# Designing a minibinder against a cupin domain-containing protein

The target was a cupin domain-containing protein from Pseudomonadota.

Target sequence: MDPLSEVLSLLSTQSSVFAGLKAGGDWAIDFPPPDGIKFNAIVEGACWLTVEGVEQPIRLETGDCFLLSRKRAFSLRSDLTLPAIRSDEIYRHAVNGIARCGTADVFFLIGGRGGIRNSVCEAG

Starting binder: MKKRIVVELNVFDPDSGKVVLTLILDVDEDTGEVKIIRRDKNGTSRFTVPISEALDYIIRMLEGTAKKLAEEEQ

Modelled complex:
Amino acid sequence: MDPLSEVLSLLSTQSSVFAGLKAGGDWAIDFPPPDGIKFNAIVEGACWLTVEGVEQPIRLETGDCFLLSRKRAFSLRSDLTLPAIRSDEIYRHAVNGIARCGTADVFFLIGGRGGIRNSVCEAG
Amino acid sequence: MKKRIVVELNVFDPDSGKVVLTLILDVDEDTGEVKIIRRDKNGTSRFTVPISEALDYIIRMLEGTAKKLAEEEQ
């Protein structure tokens, strides 16, 4: 278990409210504007983050996090050239709040709570 | 058996494309405490909290940071 996963496991034993995404291969997911503050941490692997209204994509790697302070749609992708799937299609089949996309489990992201609300449990 | 785990988290603000907050979490399983070192453009702060309270404390810190970022963007 990597150090970040160990810390999150220890910290979350009392109250876990994290949602997650496991992915691999070619994958791309569009997320609607969140209903609140959105925090995500990359536990394993890497991805591209694009945010509505922000021209520059951001490369996120293991240990990186992002914090959305405004209601903006965003996407997570393995490759910027890929067409995206809507997040609700992928999270419909999530198990214990963790959705899977693509052909392998080499990317793992968890979504932190921006507050005590059910909206954090809907999306990564 | 590990009794101490240290991780560093870099928190990006997508609007600026920059790291706006760095957290160093020093988890000590023997004492049951987490030392949190917070660094931002305004300086460095240090906190020690029980492991059971650490996640709530971090979430509240992130909420405060996000509110400040939203206010600065108008």
């Amino acid at each position: 278990m990597d150090p970040l996963s160990e810390v999150l496991s220890l910290l979350s034993t009392q109250s876990s409210v994290f949602a997650g995404l496991k992915a691999g291969g070619d994958w791309a997911i569009d997320f609607p504007p969140p209903d609140g503050i959105k925090f995500n941490a990359i536990v394993e692997g890497a991805c591209w983050l694009t945010v509505e209204g922000v021209e520059q994509p951001i490369r996120l790697e293991t240990g990186d996090c992002f914090l959305l302070s405004r209601k903006r749609a965003f996407s997570l992708r393995s490759d910027l050239t890929l067409p995206a799937i809507r997040s609700d299609e992928i999270y419909r089949h999530a198990v214990n709040g963790i959705a899977r996309c693509g052909t392998a489990d080499v990317f793992f992201l968890i979504g932190g709570r921006g507050g005590i609300r059910n909206s954090v449990c809907e999306a990564g | 058996m590990k009794k101490r785990i240290v991780v560093e988290l870099n928190v990006f603000d997508p609007d600026s494309g920059k790291v706006v907050l760095t957290l160093i979490l020093d988890v000590d399983e023997d004492t049951g405490e987490v030392k949190i070192i917070r660094r931002d453009k305004n300086g460095t702060s240090r906190f020690t909290v029980p492991i059971s309270e650490a996640l709530d404390y971090i979430i509240r810190m992130l909420e405060g940071t996000a509110k400040k970022l939203a206010e600065e963007e108008q």

Every structure and outcome here came from a prediction of the interface, not from a laboratory measurement.

## Round 1

Predicted affinity for Asp15Gly+Glu29Asn+Glu63Ile was severely compromised, and the complex could not be modelled reliably. Binder Asp15 had formed a salt bridge with target Arg72, Glu29 had rested against target Leu10, and Glu63 had grazed target Ile37. Glycine could not keep that bridge, but its share of the loss was unclear.

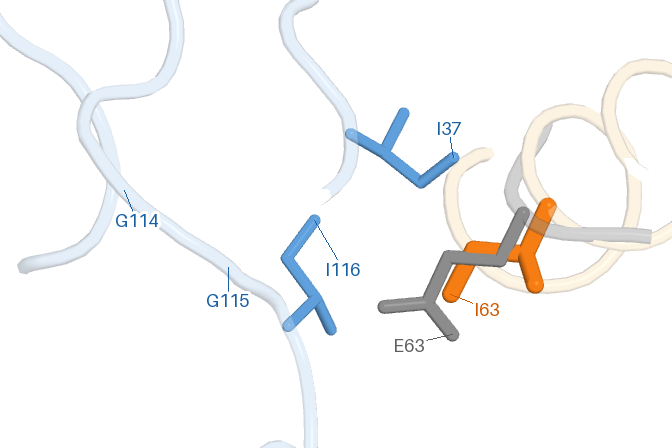
Glu63Ile near target Ile37 and Ile116, with the old side chain gray, the new one orange and target residues blue. These views use one predicted model apiece and draw its polar contacts as dashes; the text goes by what most predictions agree on, which may be fewer bonds.

## Round 2

Glu8Lys+Phe12Leu+Glu63Arg brought predicted binding down against the parent sequence. Binder Phe12 had covered target Ile58, Leu60, Asp64 and Phe66 and made backbone hydrogen bonds to Cys65 and Leu67. Leucine kept only the Asp64 contact and the Cys65 bond. Both charge reversals stayed peripheral, so the missing aromatic ring seemed the likeliest cause.

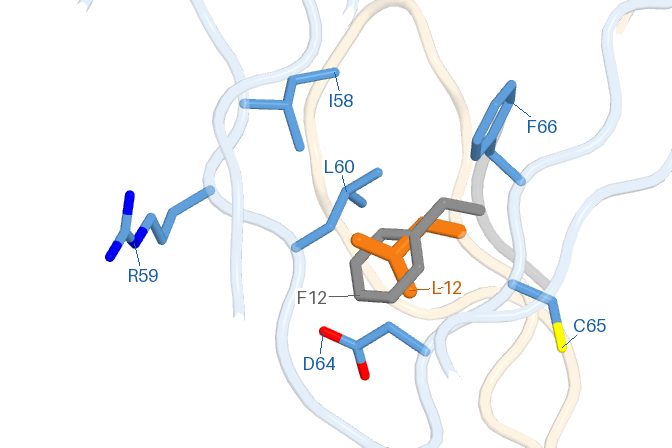
Phe12Leu beside target Ile58, Leu60, Asp64 and Phe66.

## Round 3

The Leu55Arg+Leu62Lys+Leu69Asn variant was expected to bind far more weakly than the parent sequence. Binder Leu55 and Leu62 had met target Phe18 and Phe39, respectively, while Leu69 only brushed target Ser69. No trustworthy complex emerged, perhaps because charges now interrupted the helix's hydrophobic face.

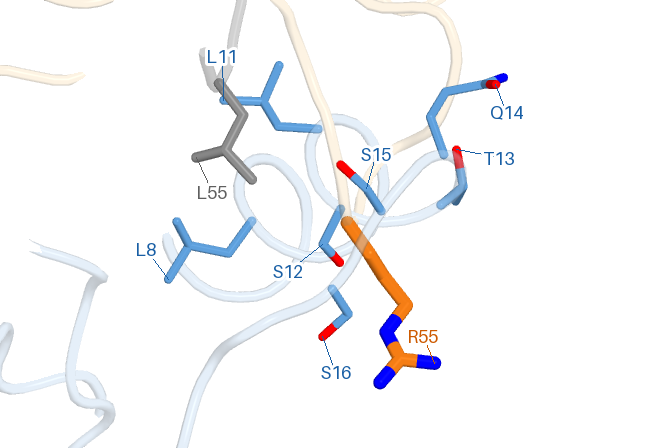
Leu55Arg, laid onto the parent's pose, near target Leu8, Leu11 and Ser16.

## Round 4

For Glu8Gln+Asn10Asp+Ile58Thr+Ala70Phe, computed affinity fell sharply, leaving the binder's placement uncertain. Binder Asn10 had hydrogen-bonded to target Cys65 through its backbone, which aspartate could also do, and the other three had scarcely reached the target. The old contacts did not explain this result.

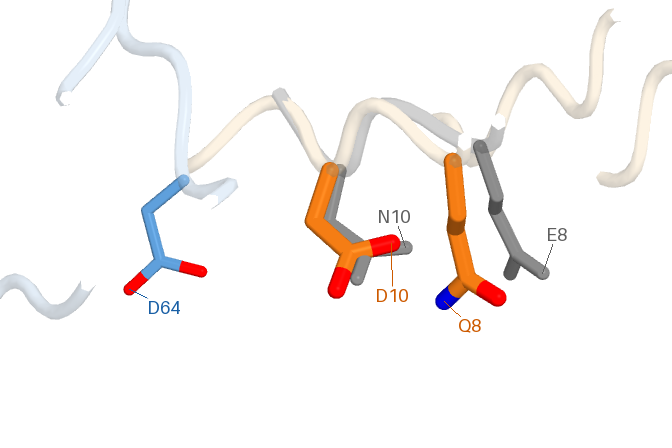
Asn10Asp and Glu8Gln near target Asp64.

## Round 5

With Phe12Gln+Glu63Gly+Ala66Met on the binder, predicted binding was far below the parent's, and no dependable pose was found. Glutamine replaced the ring that had covered target Ile58, Leu60 and Phe66. Methionine may have crowded the spot where Ala66 had fitted against target Ile37 and Leu67, and glycine may have loosened the helix.

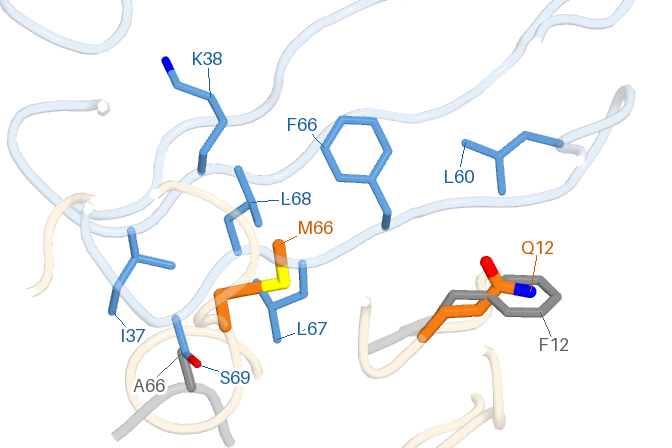
Phe12Gln and Ala66Met, laid onto the parent's pose, near target Ile37, Leu60, Phe66 and Leu67.

## Round 6

Val11Ala+Leu25Ile+Ala70Lys+Glu73Arg gave a variant modelled as much weaker than the parent sequence, without a settled binding mode. Binder Val11 had leaned on target Leu67, and Glu73 had paired with target Arg70. Alanine offered less hydrophobic surface and the helix end became more positive, but these effects could not be separated.

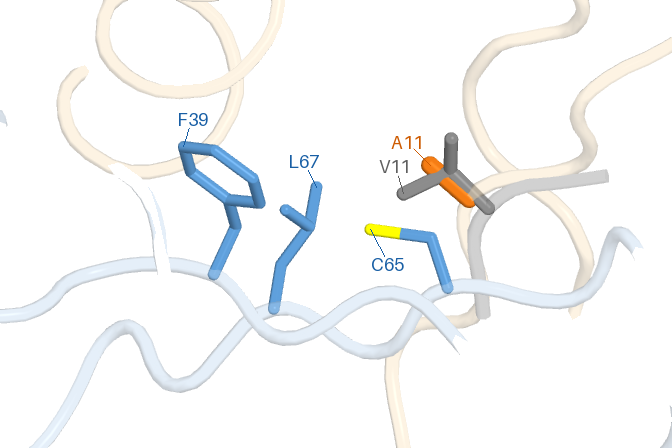
Val11Ala beside target Phe39, Cys65 and Leu67.

## Round 7

Expected affinity dropped steeply with Val7Ser+Leu25Val+Ser52Ile+Glu63Lys, and the docking became unreliable. Of these binder residues, only Val7 had made substantial contact, against Pro3 and Val7 of the target's helix. A small polar serine was probably a poor match for that nonpolar surface.

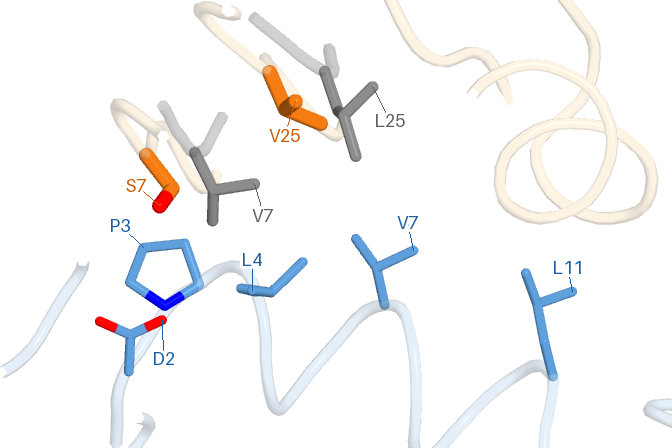
Val7Ser and Leu25Val facing target Pro3, Leu4, Val7 and Leu11.

## Round 8

Ile5Val+Leu25Tyr+Ala70Ser pushed predicted binding well below the parent's, with no credible complex. Binder Ile5 had lain against target Glu6 and Val7, and Leu25 had just reached that same valine. Shortening one while enlarging the other may have spoiled the fit to the target helix.

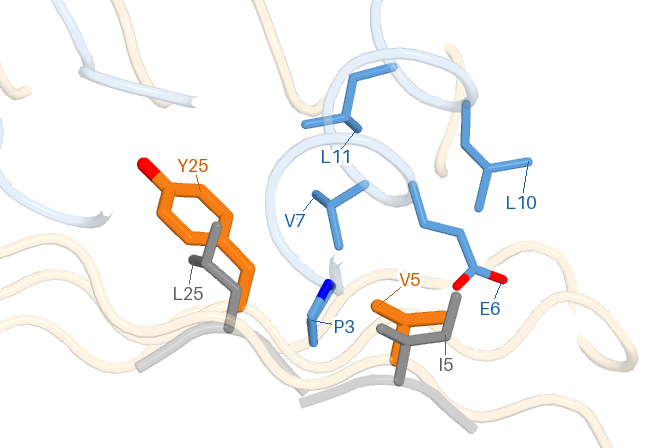
Ile5Val and Leu25Tyr near target Pro3, Glu6, Val7 and Leu10.

## Round 9

Binding of the Leu9Lys+Ser52Lys+Leu55Ile variant was computed to be far weaker than the parent's, and its pose was unresolved. Binder Leu9 had sat against target Leu4 and Cys65, where burying a lysine would likely be costly. Isoleucine might also have disturbed the contact of binder position 55 with target Phe18.

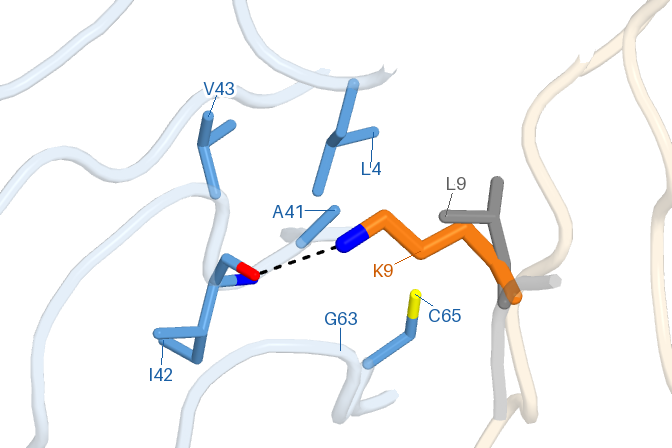
Leu9Lys beside target Leu4, Val43 and Cys65.

## Round 10

Predicted affinity suffered badly with Asn10Gly+Glu29Ala+Ala54Ser, and the binder could not be placed with confidence. Flexible glycine may have destabilized the binder strand where Asn10 had paired with target Cys65. Alanine also shortened the side chain that had reached target Leu10.

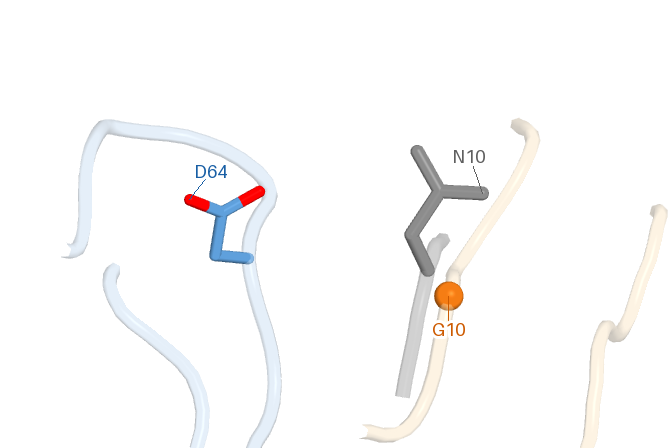
Asn10Gly near target Asp64.

## Round 11

Val11Ile+Ile59Ser+Leu62Tyr+Glu63Asp sent modelled binding far down and yielded no convincing arrangement. Binder Val11 and Leu62 had contacted target Leu67 and Phe39, respectively. Both grew larger, so crowding was plausible, although serine and aspartate could also have weakened the binder helix.

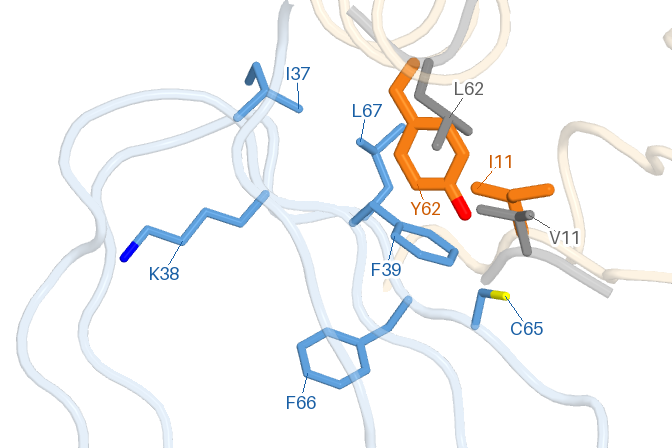
Leu62Tyr and Val11Ile near target Ile37, Phe39 and Leu67.

## Round 12

The Val7Gln+Ile59Glu+Leu69Pro variant was predicted to be a much weaker binder than the parent sequence, with an ill-defined complex. Glutamine put a polar group where valine had met target Pro3 and Val7. Binder Ile59 and Leu69 had contributed little direct contact, but proline probably disrupted the helix.

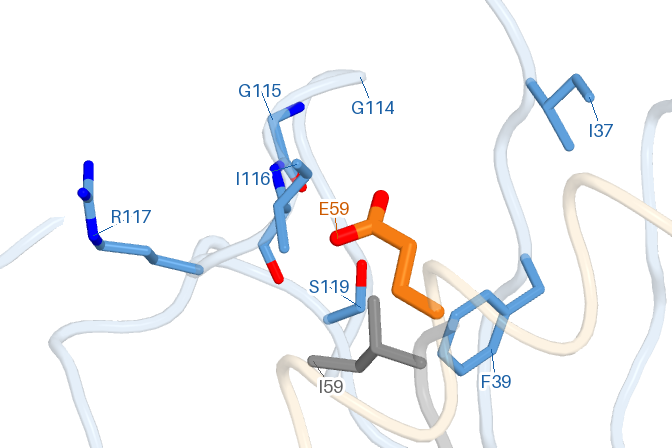
Ile59Glu near target Ile37, Phe39 and Arg117.

## Round 13

Predicted affinity for Met1Leu+Pro14Ala+Glu73Arg was greatly improved, and this variant became the parent sequence. Binder Pro14 had touched target Leu49, Val51, Phe66 and Leu68. Alanine kept the Leu68 contact and gained a backbone hydrogen bond to target Leu67. Unlike proline, it has an amide hydrogen to donate, so it may have extended the strand pairing.

The gain came despite binder Arg73 trading a salt bridge with target Arg70 for like-charge proximity, and binder Asp15 losing its bridge to target Arg72. Binder position 1 stayed off the interface. Ala14 offered the best explanation, though it was never tested alone.

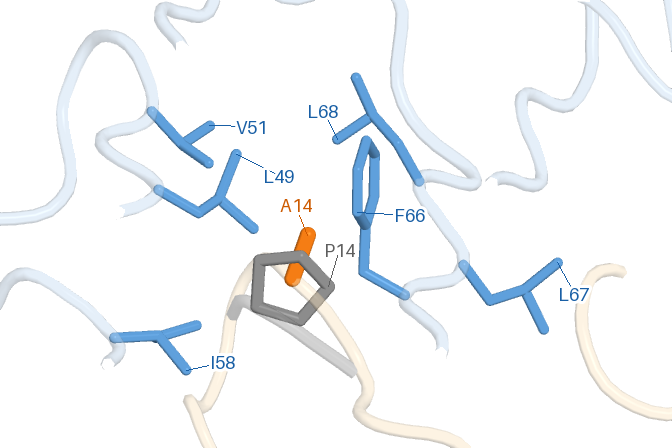
Pro14Ala beside target Leu49, Val51, Phe66, Leu67 and Leu68.

## Round 14

Asp15Leu+Ile51Met+Ala54Gly+Ala70Glu raised predicted binding far above the new parent's, and all four substitutions were carried forward. Where binder Asp15 had touched target Arg70, leucine spread across Leu68, Arg70 and Arg72, presumably using the arginines' aliphatic stems. Binder Met51 settled against target Leu10 and Leu11, which isoleucine had only skimmed, and binder Val27 gained the same partners.

Binder Glu70 reached further than alanine, hydrogen-bonding to target Ser69 and forming a salt bridge with Arg70. Gly54 remained marginal. Several sites thus tightened together, and no single substitution could take the credit.

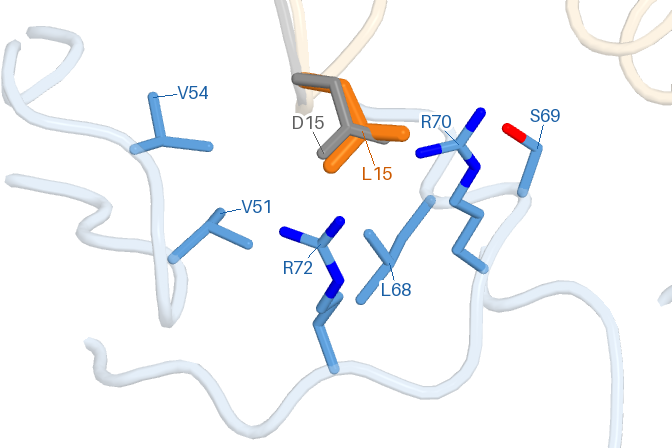
Asp15Leu against target Leu68, Arg70 and Arg72.

## Round 15

The Glu29Tyr+Glu63Asn+Glu70Val variant was expected to bind far less well than the parent sequence, which was retained. Binder Val70 lost glutamate's bonds to target Ser69 and Arg70, and Asn63 shifted from target Ile37 to Ile116. Binder Tyr29 added a hydrogen bond to target Glu6, but Val27 lost target Leu10 and Leu11. The losses apparently outweighed the new bond.

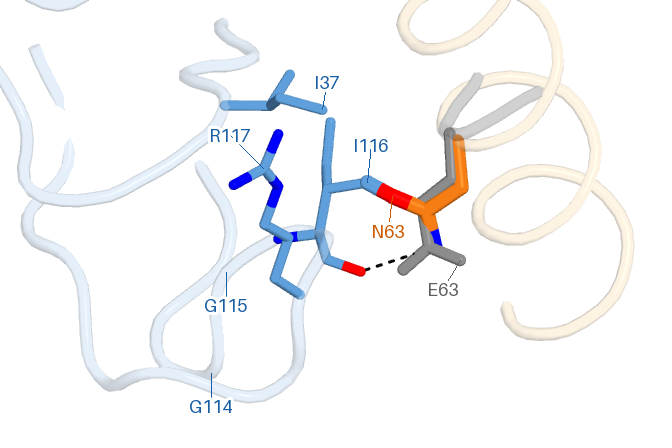
Glu63Asn near target Ile37, Ile116 and Arg117.

## Round 16

Computed affinity was heavily compromised by Ile5Leu+Leu25Ser+Ile59Val+Leu69Val. Binder Leu5, Ser25 and the unchanged Val27 all lost touch with target Val7, and Val27 also left target Leu10 and Leu11. Binder Val59 picked up target Leu11, while Val69 made no lasting contact. Looser packing on the target helix seemed the main cost.

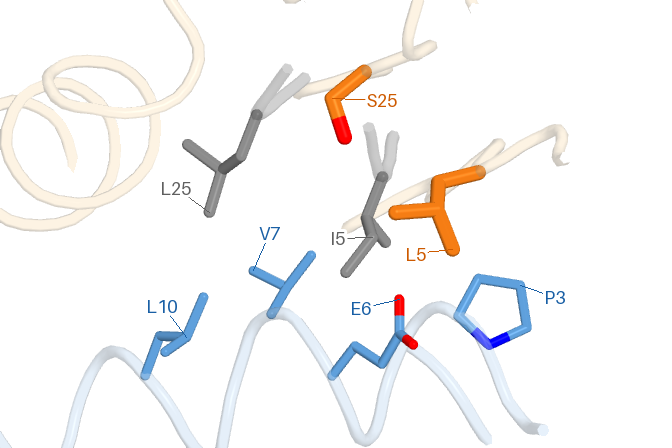
Ile5Leu and Leu25Ser facing target Pro3, Glu6, Val7 and Leu10.

## Round 17

Val7Ala+Leu9Phe+Ile59Ala took predicted binding far below the parent's. Binder Ala7 lost target Pro3, while Phe9 added target Gly63 and Ala59 met target Phe39. Further away, binder Phe12 lost target Ile58, and both Val27 and Met51 lost target Leu10. The altered side-chain volumes may have shifted the whole binder.

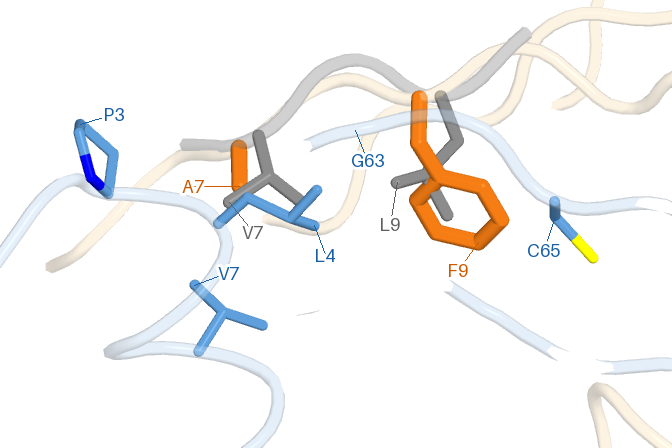
Leu9Phe and Val7Ala near target Pro3, Leu4, Val7 and Cys65.

## What the target wants

The best design came from round 14 and carried Met1Leu+Pro14Ala+Asp15Leu+Ile51Met+Ala54Gly+Ala70Glu+Glu73Arg. It had a confidently modelled interface and far stronger predicted binding than the start.

Final binder: LKKRIVVELNVFDALSGKVVLTLILDVDEDTGEVKIIRRDKNGTSRFTVPMSEGLDYIIRMLEGTAKKLEEERQ

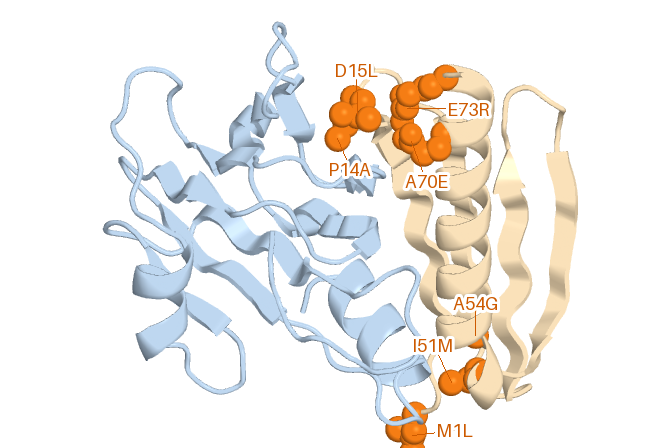
The final complex, with the target pale blue, the binder pale orange and the changed side chains as orange spheres.

The predictions favored a binder strand paired through positions 10, 12 and 14 with the target's Gly63 to Leu67 backbone. They preferred an aromatic Phe12 over target Ile58 and Leu60, a small Ala14 with a free amide, and a hydrophobic Leu15 against target Leu68 and the neighboring arginines.

They also favored well-fitted nonpolar side chains at binder positions 5, 7, 9, 27 and 51 around the target's N-terminal helix. On the binder helix, Leu55 and Leu62 suited target Phe18 and Phe39, a small Ala66 suited Ile37 and Leu67, and an acidic Glu70 suited Ser69 and Arg70.

Because substitutions always came in groups, these preferences remained inferences. The predictions argued against polar or charged residues on the hydrophobic faces, resizing side chains that already fitted, glycine in the paired strand, and proline in the helix.